# A nanobody against an integron gene cassette protein

The target is a bacterial integron gene cassette protein. Its binding site is mostly beta strand, with adjoining loops and a short helical segment.

Target sequence: MKKRVESAIRLILENIGEGWFIILEEPDTEKFVQFAYDEDTGLIFDLPFQALDEDELVRARQVLGEAGVGDEVASIFDSPDGEAIGEQRSFNSMVGSDVEQAVDLVHRVFTYVYGFDDKTRFNVTISC

Starting nanobody: AVQLQASGGGFVQPGGSLRLSCAASGFTFSSYDMGWFRQAPGKEREFVSYIQRKMRNTLYEDSVKGRFTISRDNSKNTVYLQMNSLRAEDTATYYCAALKTQWLGRLIVEYWGQGTQVTVSS

In silico complex, binder last:
């Protein structure tokens, strides 16, 4: 698993642009993690609470907490350029150019939060 | 054209129940997360509930947790809101919406439905 994740992240970093975000998703369950990208700061890990059921949220707090990743408030917007009209929370962490940390965070979530194994496939989607 | 048609509103006494439905057309329903929002007279529109496209993970505004349940049926292109233990403060126009995920936990409404009125009065 870790080698496949590393290869995907390195390939994405060769082709990613300012303001894009990246979704790593298991296609049958649609369980995912994502990264925002900023050319000045690099990768930002993101796991929104919307992606987690109750048991997964408990595991995520433990597993990501051990890696120093907490959660923050995030907004729900009424249109692309609109106003905030609701909130959720999201685990996020500035990873920058540390590909090994990015791979570790994805591995922690895929393995210990979602229960994926070494043979589990995932898709990579880029959103602008 | 995209249409989100909400229905099932009405008058109900406090402690009663209603079930809202929202029928979708003009887009690939199974590719969108769905939500319910409400607007009381003289107030801003506010988030009520959210449901993810496949995994059915849900979010709820704190004041409705344990009383409201969002669900969806992708085969019918329909999202539902079961509202139990209704209170006077739940009186509002209720809107369904289609949402997209963005970065850092952000969610953005892409399509709004027309509203259905819910009135809770003793």

Numbering is sequential along each chain and follows no antibody scheme. The binder's CDR2 loop faces target Glu25, Glu30 and the helix around Gln50. Its CDR3 loop reaches from target Phe21 and Asp46 to the stretch from Ser75 to Pro80, where framework residues also make contact.

All structures and outcomes here are computed, and none has been tested experimentally. Each mutant is made from and compared with the parent, meaning the best design up to that point.

## CDR2 at the target's helix

Leu59Phe likely makes the nanobody a much looser binder than the parent. Binder Leu59 rests against target Gln50 and Gln88, whereas the mutant cannot be placed reliably on the target. A rigid aromatic ring may fit poorly between these glutamines, and leucine stays.

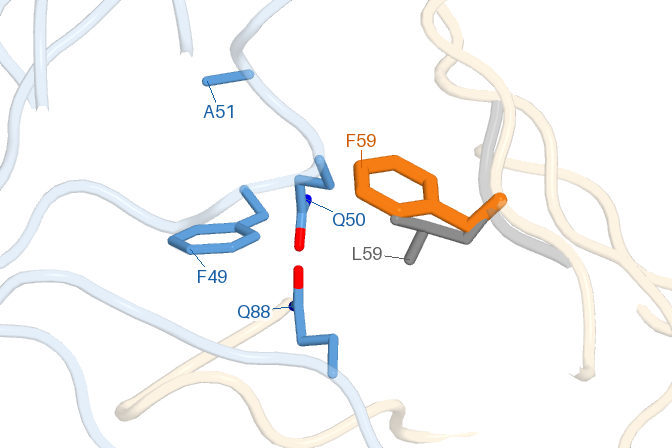
Leu59Phe overlaid on the parent's pose near target Gln50 and Gln88, with the old side chain gray, the new one orange and target residues blue. Dashes in these pictures mark polar contacts in a single prediction; a bond that most other predictions lack is treated as absent in the text.

Asn57Phe is estimated to diminish binding sharply. Binder Asn57 hydrogen-bonds to the backbone of target Gln50 and Ala51 and touches Leu52. Phenylalanine has no side-chain group to make those bonds and needs more room. Either could matter, but the mutant's own contacts are uncertain.

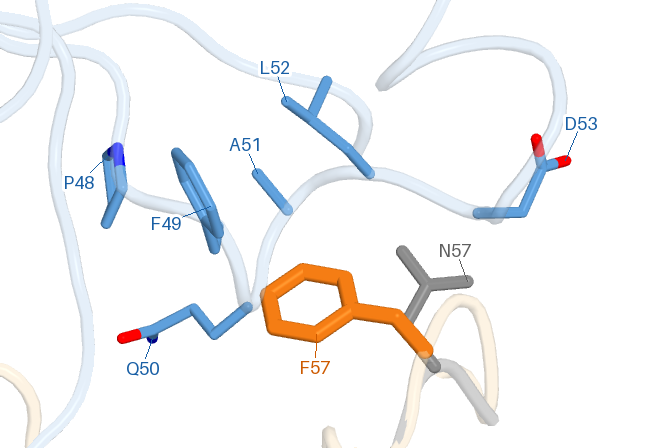
Asn57Phe overlaid on the parent's pose near target Gln50, Ala51 and Leu52.

## CDR3 along the target's strands

Gln102Gly+Trp103Pro, placed in the parent, shifts predicted binding very favorably, and this mutant becomes the parent. Binder Gly102 keeps the backbone hydrogen bond to target Gln34 but gives up glutamine's contact with Phe21. Pro103 still lies against Phe21, while target Ala36 passes from the old tryptophan to binder Leu104.

Glycine allows unusual backbone angles and proline restricts them, so together they may favor a turn that seats the loop better. Neither mutation can be credited alone.

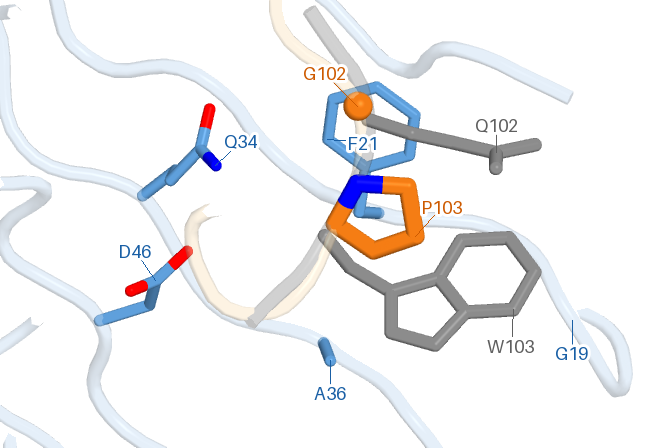
Gln102Gly+Trp103Pro with target Phe21, Gln34, Ala36 and Asp46.

The predicted effect of Leu107Ile on binding is a large reduction from the new parent. Binder Leu107 pairs its backbone with target Ser75 and Phe77 and nestles against Gln50 and Ile76. No dependable arrangement emerges for the mutant. Isoleucine is similarly hydrophobic but branches closer to the backbone, which suggests that shape matters here.

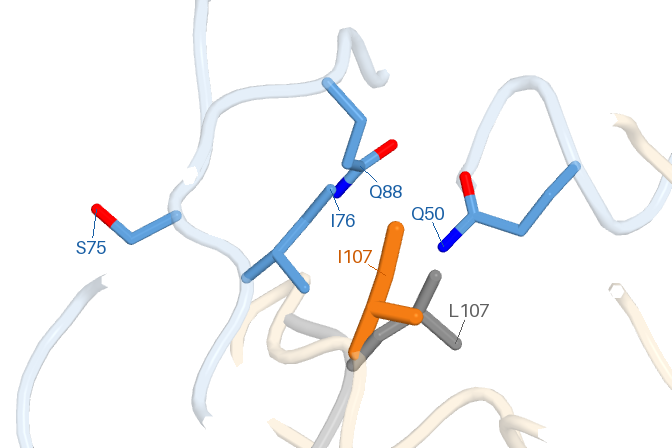
Leu107Ile with target Gln50, Ser75, Ile76 and Gln88.

The binder bearing Leu107Ser falls far short of the parent in the predictions. Its position on the target is again unresolved. Serine could in principle keep the backbone pairing, but it offers target Ile76 little nonpolar surface. Together with the isoleucine result, this points to a need for both leucine's bulk and its shape.

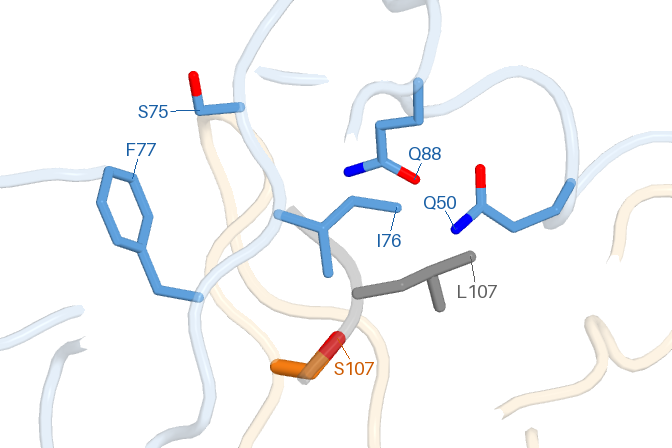
Leu107Ser with target Gln50, Ser75, Ile76 and Phe77.

Tyr50Phe+Val109Asn is expected to make binding much looser than the parent's. In the parent, binder Tyr50 in CDR2 leans on target Gln50, while binder Val109 pairs its backbone with target Phe77 and touches Asp78. The mutations remove a hydroxyl at one site and add a polar amide at the other. With no trustworthy structure and both changed together, their effects cannot be separated.

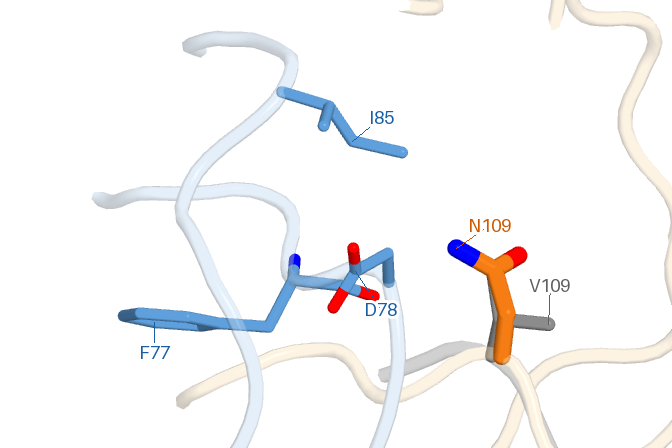
Val109Asn overlaid on the parent's pose near target Phe77, Asp78 and Ile85.

Leu99Tyr is estimated to diminish binding greatly. Binder Leu99 only grazes target Ile76, and the mutant has no well-defined placement, so the contacts do not explain the loss. The larger ring may disturb the base of CDR3.

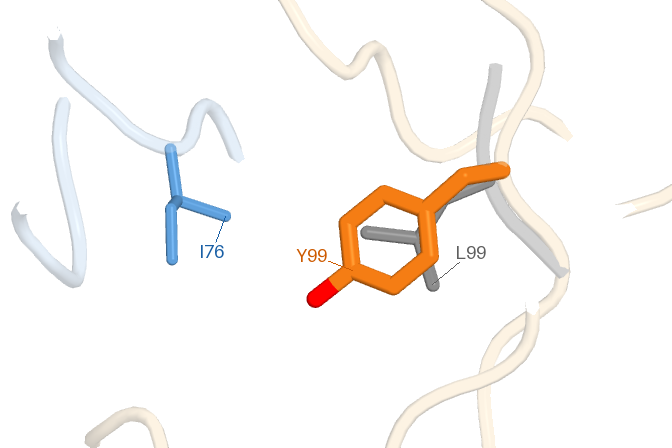
Leu99Tyr overlaid on the parent's pose beside target Ile76.

## The CDR2 flank and the CDR3 tip

Asn57Glu, placed in the parent, shifts modelled binding very unfavorably. In this parent, binder Asn57 simply touches target Gln50, and glutamate does too, so the contacts give no clear cause. Added negative charge may be unwelcome on this acidic target. Since phenylalanine also fares badly, the position seems to prefer a compact, neutral, polar group.

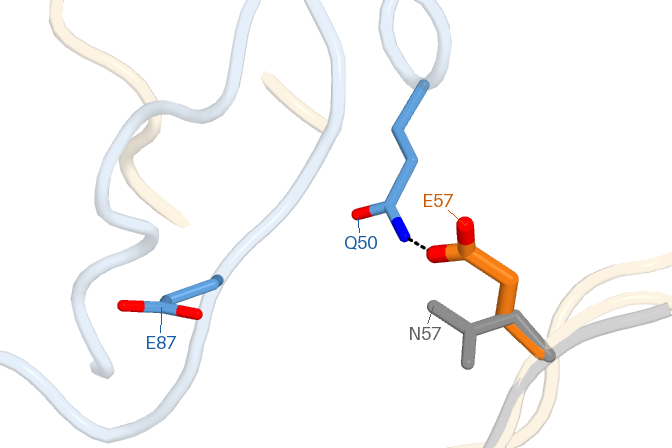
Asn57Glu near target Gln50 and Glu87, with the parent overlaid on the mutant's pose.

The computed effect of Arg56Lys+Leu104Trp, judged against the parent, is a reduction in binding. Binder Arg56 brushes target Thr29, Lys31, Asp53 and Glu56, whereas lysine finds no lasting partner. Binder Trp104 keeps leucine's contacts with target Ala36 and Ile44 and its backbone hydrogen bond to Asp46. The extra bulk reaches no new partner, but either mutation could be responsible.

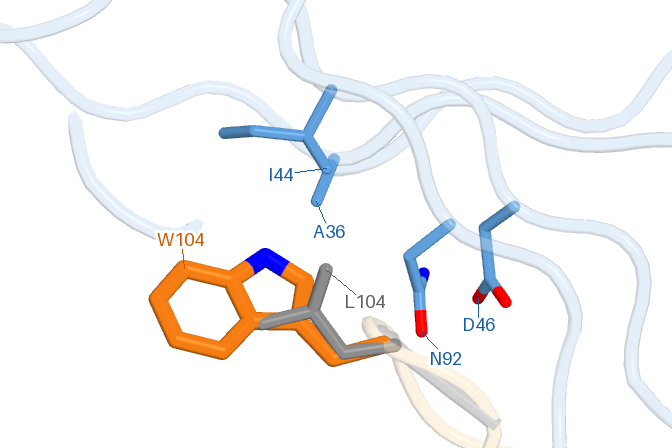
Leu104Trp with target Ala36, Ile44, Asp46 and Asn92.

The binder bearing Arg56Tyr is predicted to outperform the parent and is carried forward. Binder Tyr56 trades arginine's glancing contacts for no persistent contact at this stage, so direct interactions do not account for the gain. An effect on the conformation of CDR2 is one possibility.

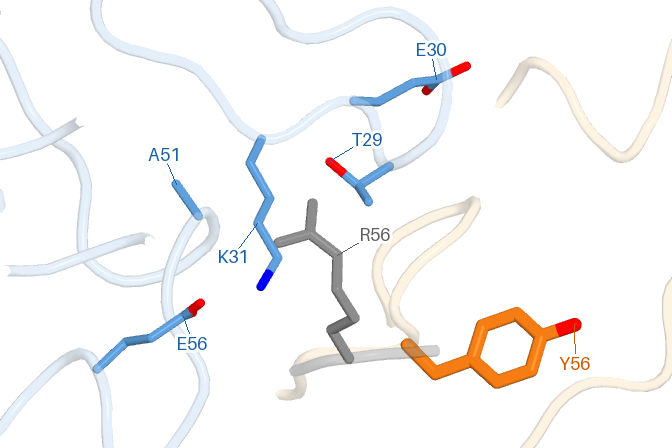
Arg56Tyr with target Thr29, Glu30, Lys31 and Glu56.

Leu104Phe is expected to give a looser binder than this new parent. Binder Phe104 still meets target Ala36 and Ile44 and keeps the backbone bond to Asp46. Binder Gly105 even gains a backbone hydrogen bond to target Gln50, so lost contacts are not the explanation. Aromatic rings may fit this patch less comfortably than leucine, a reading consistent with the tryptophan mutant.

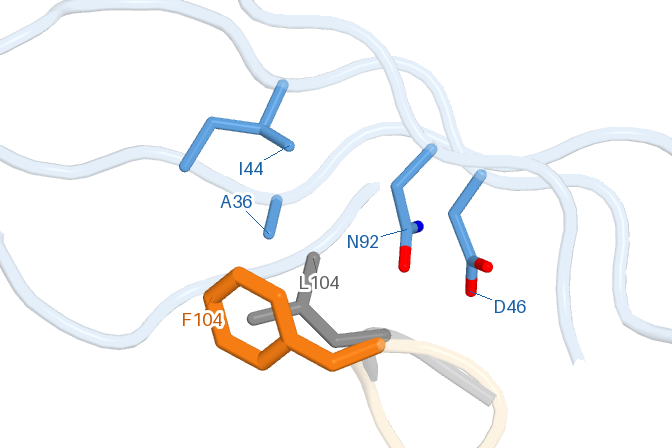
Leu104Phe with target Ala36, Ile44, Asp46 and Asn92.

## CDR2 around target Glu30

Gln52Ser shifts predicted binding favorably and joins the parent. Binder Gln52 only skims target Glu30 and Gln50, whereas the shorter serine hydrogen-bonds to Glu30. The backbone of binder Arg53 also gains a bond to Glu30, and binder Lys54 reaches the backbone of target Pro27.

In exchange, binder Met55 leaves target Thr29, binder Asn57 loses bonds to the backbone of target Gln50 and Ala51, and binder Asp33 comes close to the like charge of Glu30. A small hydroxyl side chain seems to let the loop gather around Glu30, outweighing those costs.

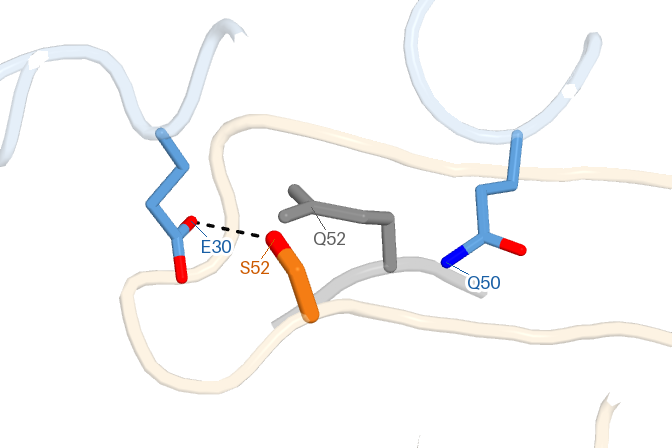
Gln52Ser with target Glu30 and Gln50.

The modelled effect of Met55Gly on binding is about neutral, and the parent keeps methionine. Binder residue 55 hydrogen-bonds to target Glu30 through its backbone, which glycine preserves. Binder Asp33 no longer sits close to Glu30, with no evident net benefit. The methionine side chain appears to contribute little.

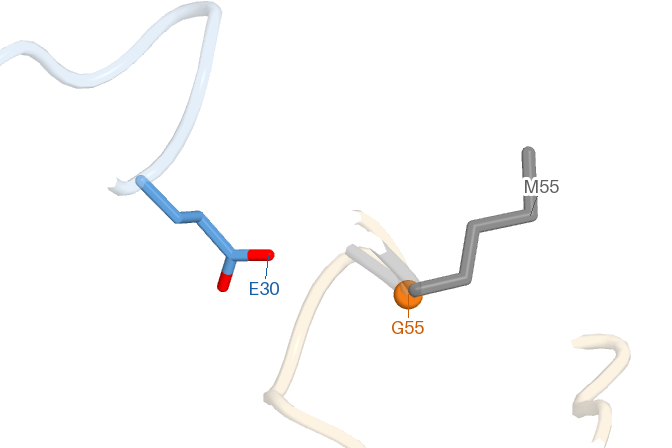
Met55Gly beside target Glu30.

The binder bearing Lys54Ser underperforms the parent in the predictions. Binder Ser54 adds a side-chain hydrogen bond to target Glu30 but loses lysine's bond to the Pro27 backbone. Binder Arg53 and Tyr56, whose backbones bond to Glu30 in this parent, lose those bonds too. Binder Asn57 and Leu107 gain contacts with target Gln50, apparently without compensating. Lysine's reach and positive charge may help hold CDR2 against this acidic loop.

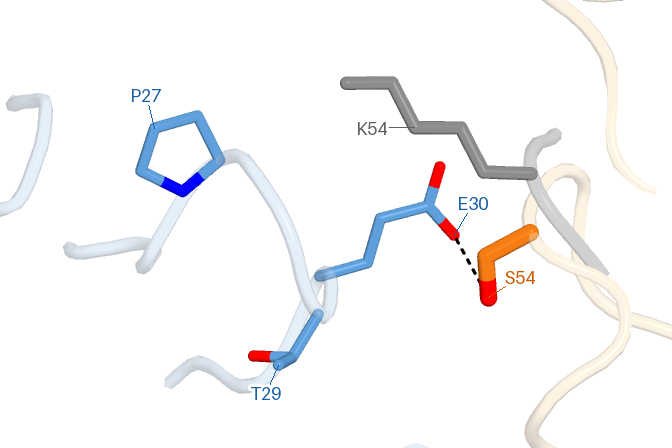
Lys54Ser with target Pro27, Thr29 and Glu30.

## CDR3 at target Phe21 and Phe77

Pro103Ile+Arg106Phe is predicted to make the binder far looser than the parent. Binder Ile103 keeps target Phe21 and takes over Ala36 from binder Leu104. Binder Phe106 keeps arginine's contact with target Phe77 and adds Ala74. New nonpolar contacts therefore do not guarantee a better design. Losing proline's constraint or arginine's charge could each be costly, and this mutant cannot distinguish them.

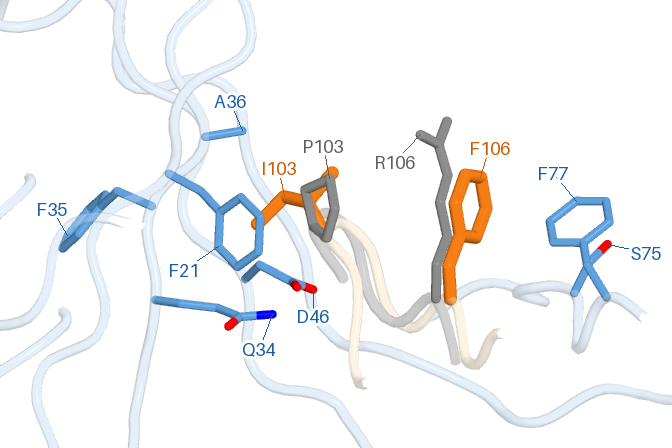
Pro103Ile+Arg106Phe with target Phe21, Ala36 and Phe77.

Val109Trp is estimated to diminish binding severely. Binder Val109 sits against target Asp78 and pairs with the Phe77 backbone, while the mutant cannot be positioned with any certainty. Valine favors an extended strand, and a bulky indole may obstruct that pairing. A preference for valine would also fit the earlier mutant containing Val109Asn.

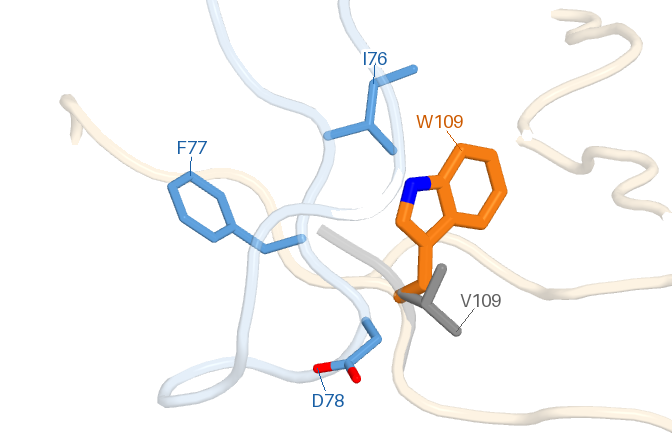
Val109Trp overlaid on the parent's pose near target Ile76, Phe77 and Asp78.

## CDR2 at target Gln50 and Glu25

Tyr50Ala, placed in the parent, shifts computed binding very unfavorably. Binder Tyr50 now both lies against target Gln50 and hydrogen-bonds to it, whereas alanine makes no stable contact. Binder Tyr56 also loses its hold on target Glu30, although binder Leu107 gains contact with Gln50. The tyrosine probably supports the surrounding loop as well as engaging the target.

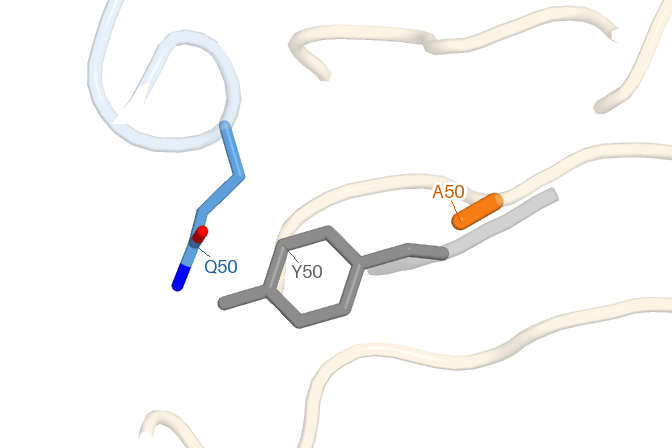
Tyr50Ala beside target Gln50.

The predicted effect of Arg53Thr, judged against the parent, is a reduction in binding. Binder Arg53 forms salt bridges with target Glu25 and Glu30, while threonine offers only a hydrogen bond to Glu30. Binder Tyr50 and Ser52 lose their hydrogen bonds to the target as Met55 and Asn57 regain earlier contacts. A short, neutral side chain seems a poor substitute for a long, positive one between these carboxylates.

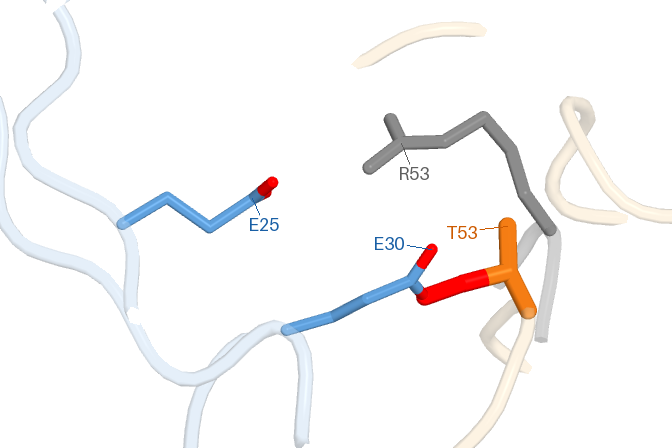
Arg53Thr with target Glu25 and Glu30.

## The whole interface

The best design of the series carries Gln52Ser+Arg56Tyr+Gln102Gly+Trp103Pro and is predicted to bind far better than the starting nanobody.

Its sequence is: AVQLQASGGGFVQPGGSLRLSCAASGFTFSSYDMGWFRQAPGKEREFVSYISRKMYNTLYEDSVKGRFTISRDNSKNTVYLQMNSLRAEDTATYYCAALKTGPLGRLIVEYWGQGTQVTVSS

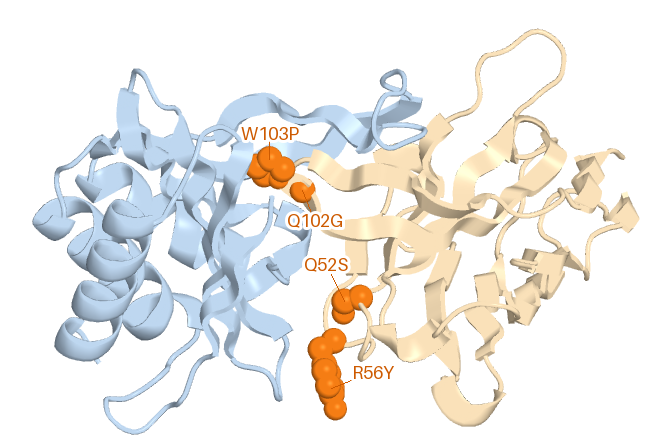
The final complex, with the target pale blue, the binder pale orange and side chains that differ from the start as orange spheres.

In CDR3, the predictions favor Gly102 and Pro103 together near target Phe21, followed by an aliphatic Leu104 against Ala36 and Ile44. They favor leucine at binder position 107 and valine at 109, where the backbone pairs with the target strand from Ser75 to Phe77. Binder Ile108 and framework Phe37, Phe47 and Trp112 add nonpolar contact nearby, though none is varied here.

In CDR2, they favor a small hydroxyl at position 52 and long, positive side chains at 53 and 54, facing the target stretch from Glu25 to Glu30. Tyrosine is preferred at 56, where it ends up against target Thr29 and Glu30, while position 55 tolerates glycine. Around target Gln50, they favor binder Tyr50, a compact polar Asn57 and an aliphatic Leu59.

The changes to avoid, by these predictions, are aromatic bulk at binder positions 57, 59, 99, 104 and 109, negative charge at 57, shortened side chains at 50, 53 and 54, and even a conservative reshaping of Leu107.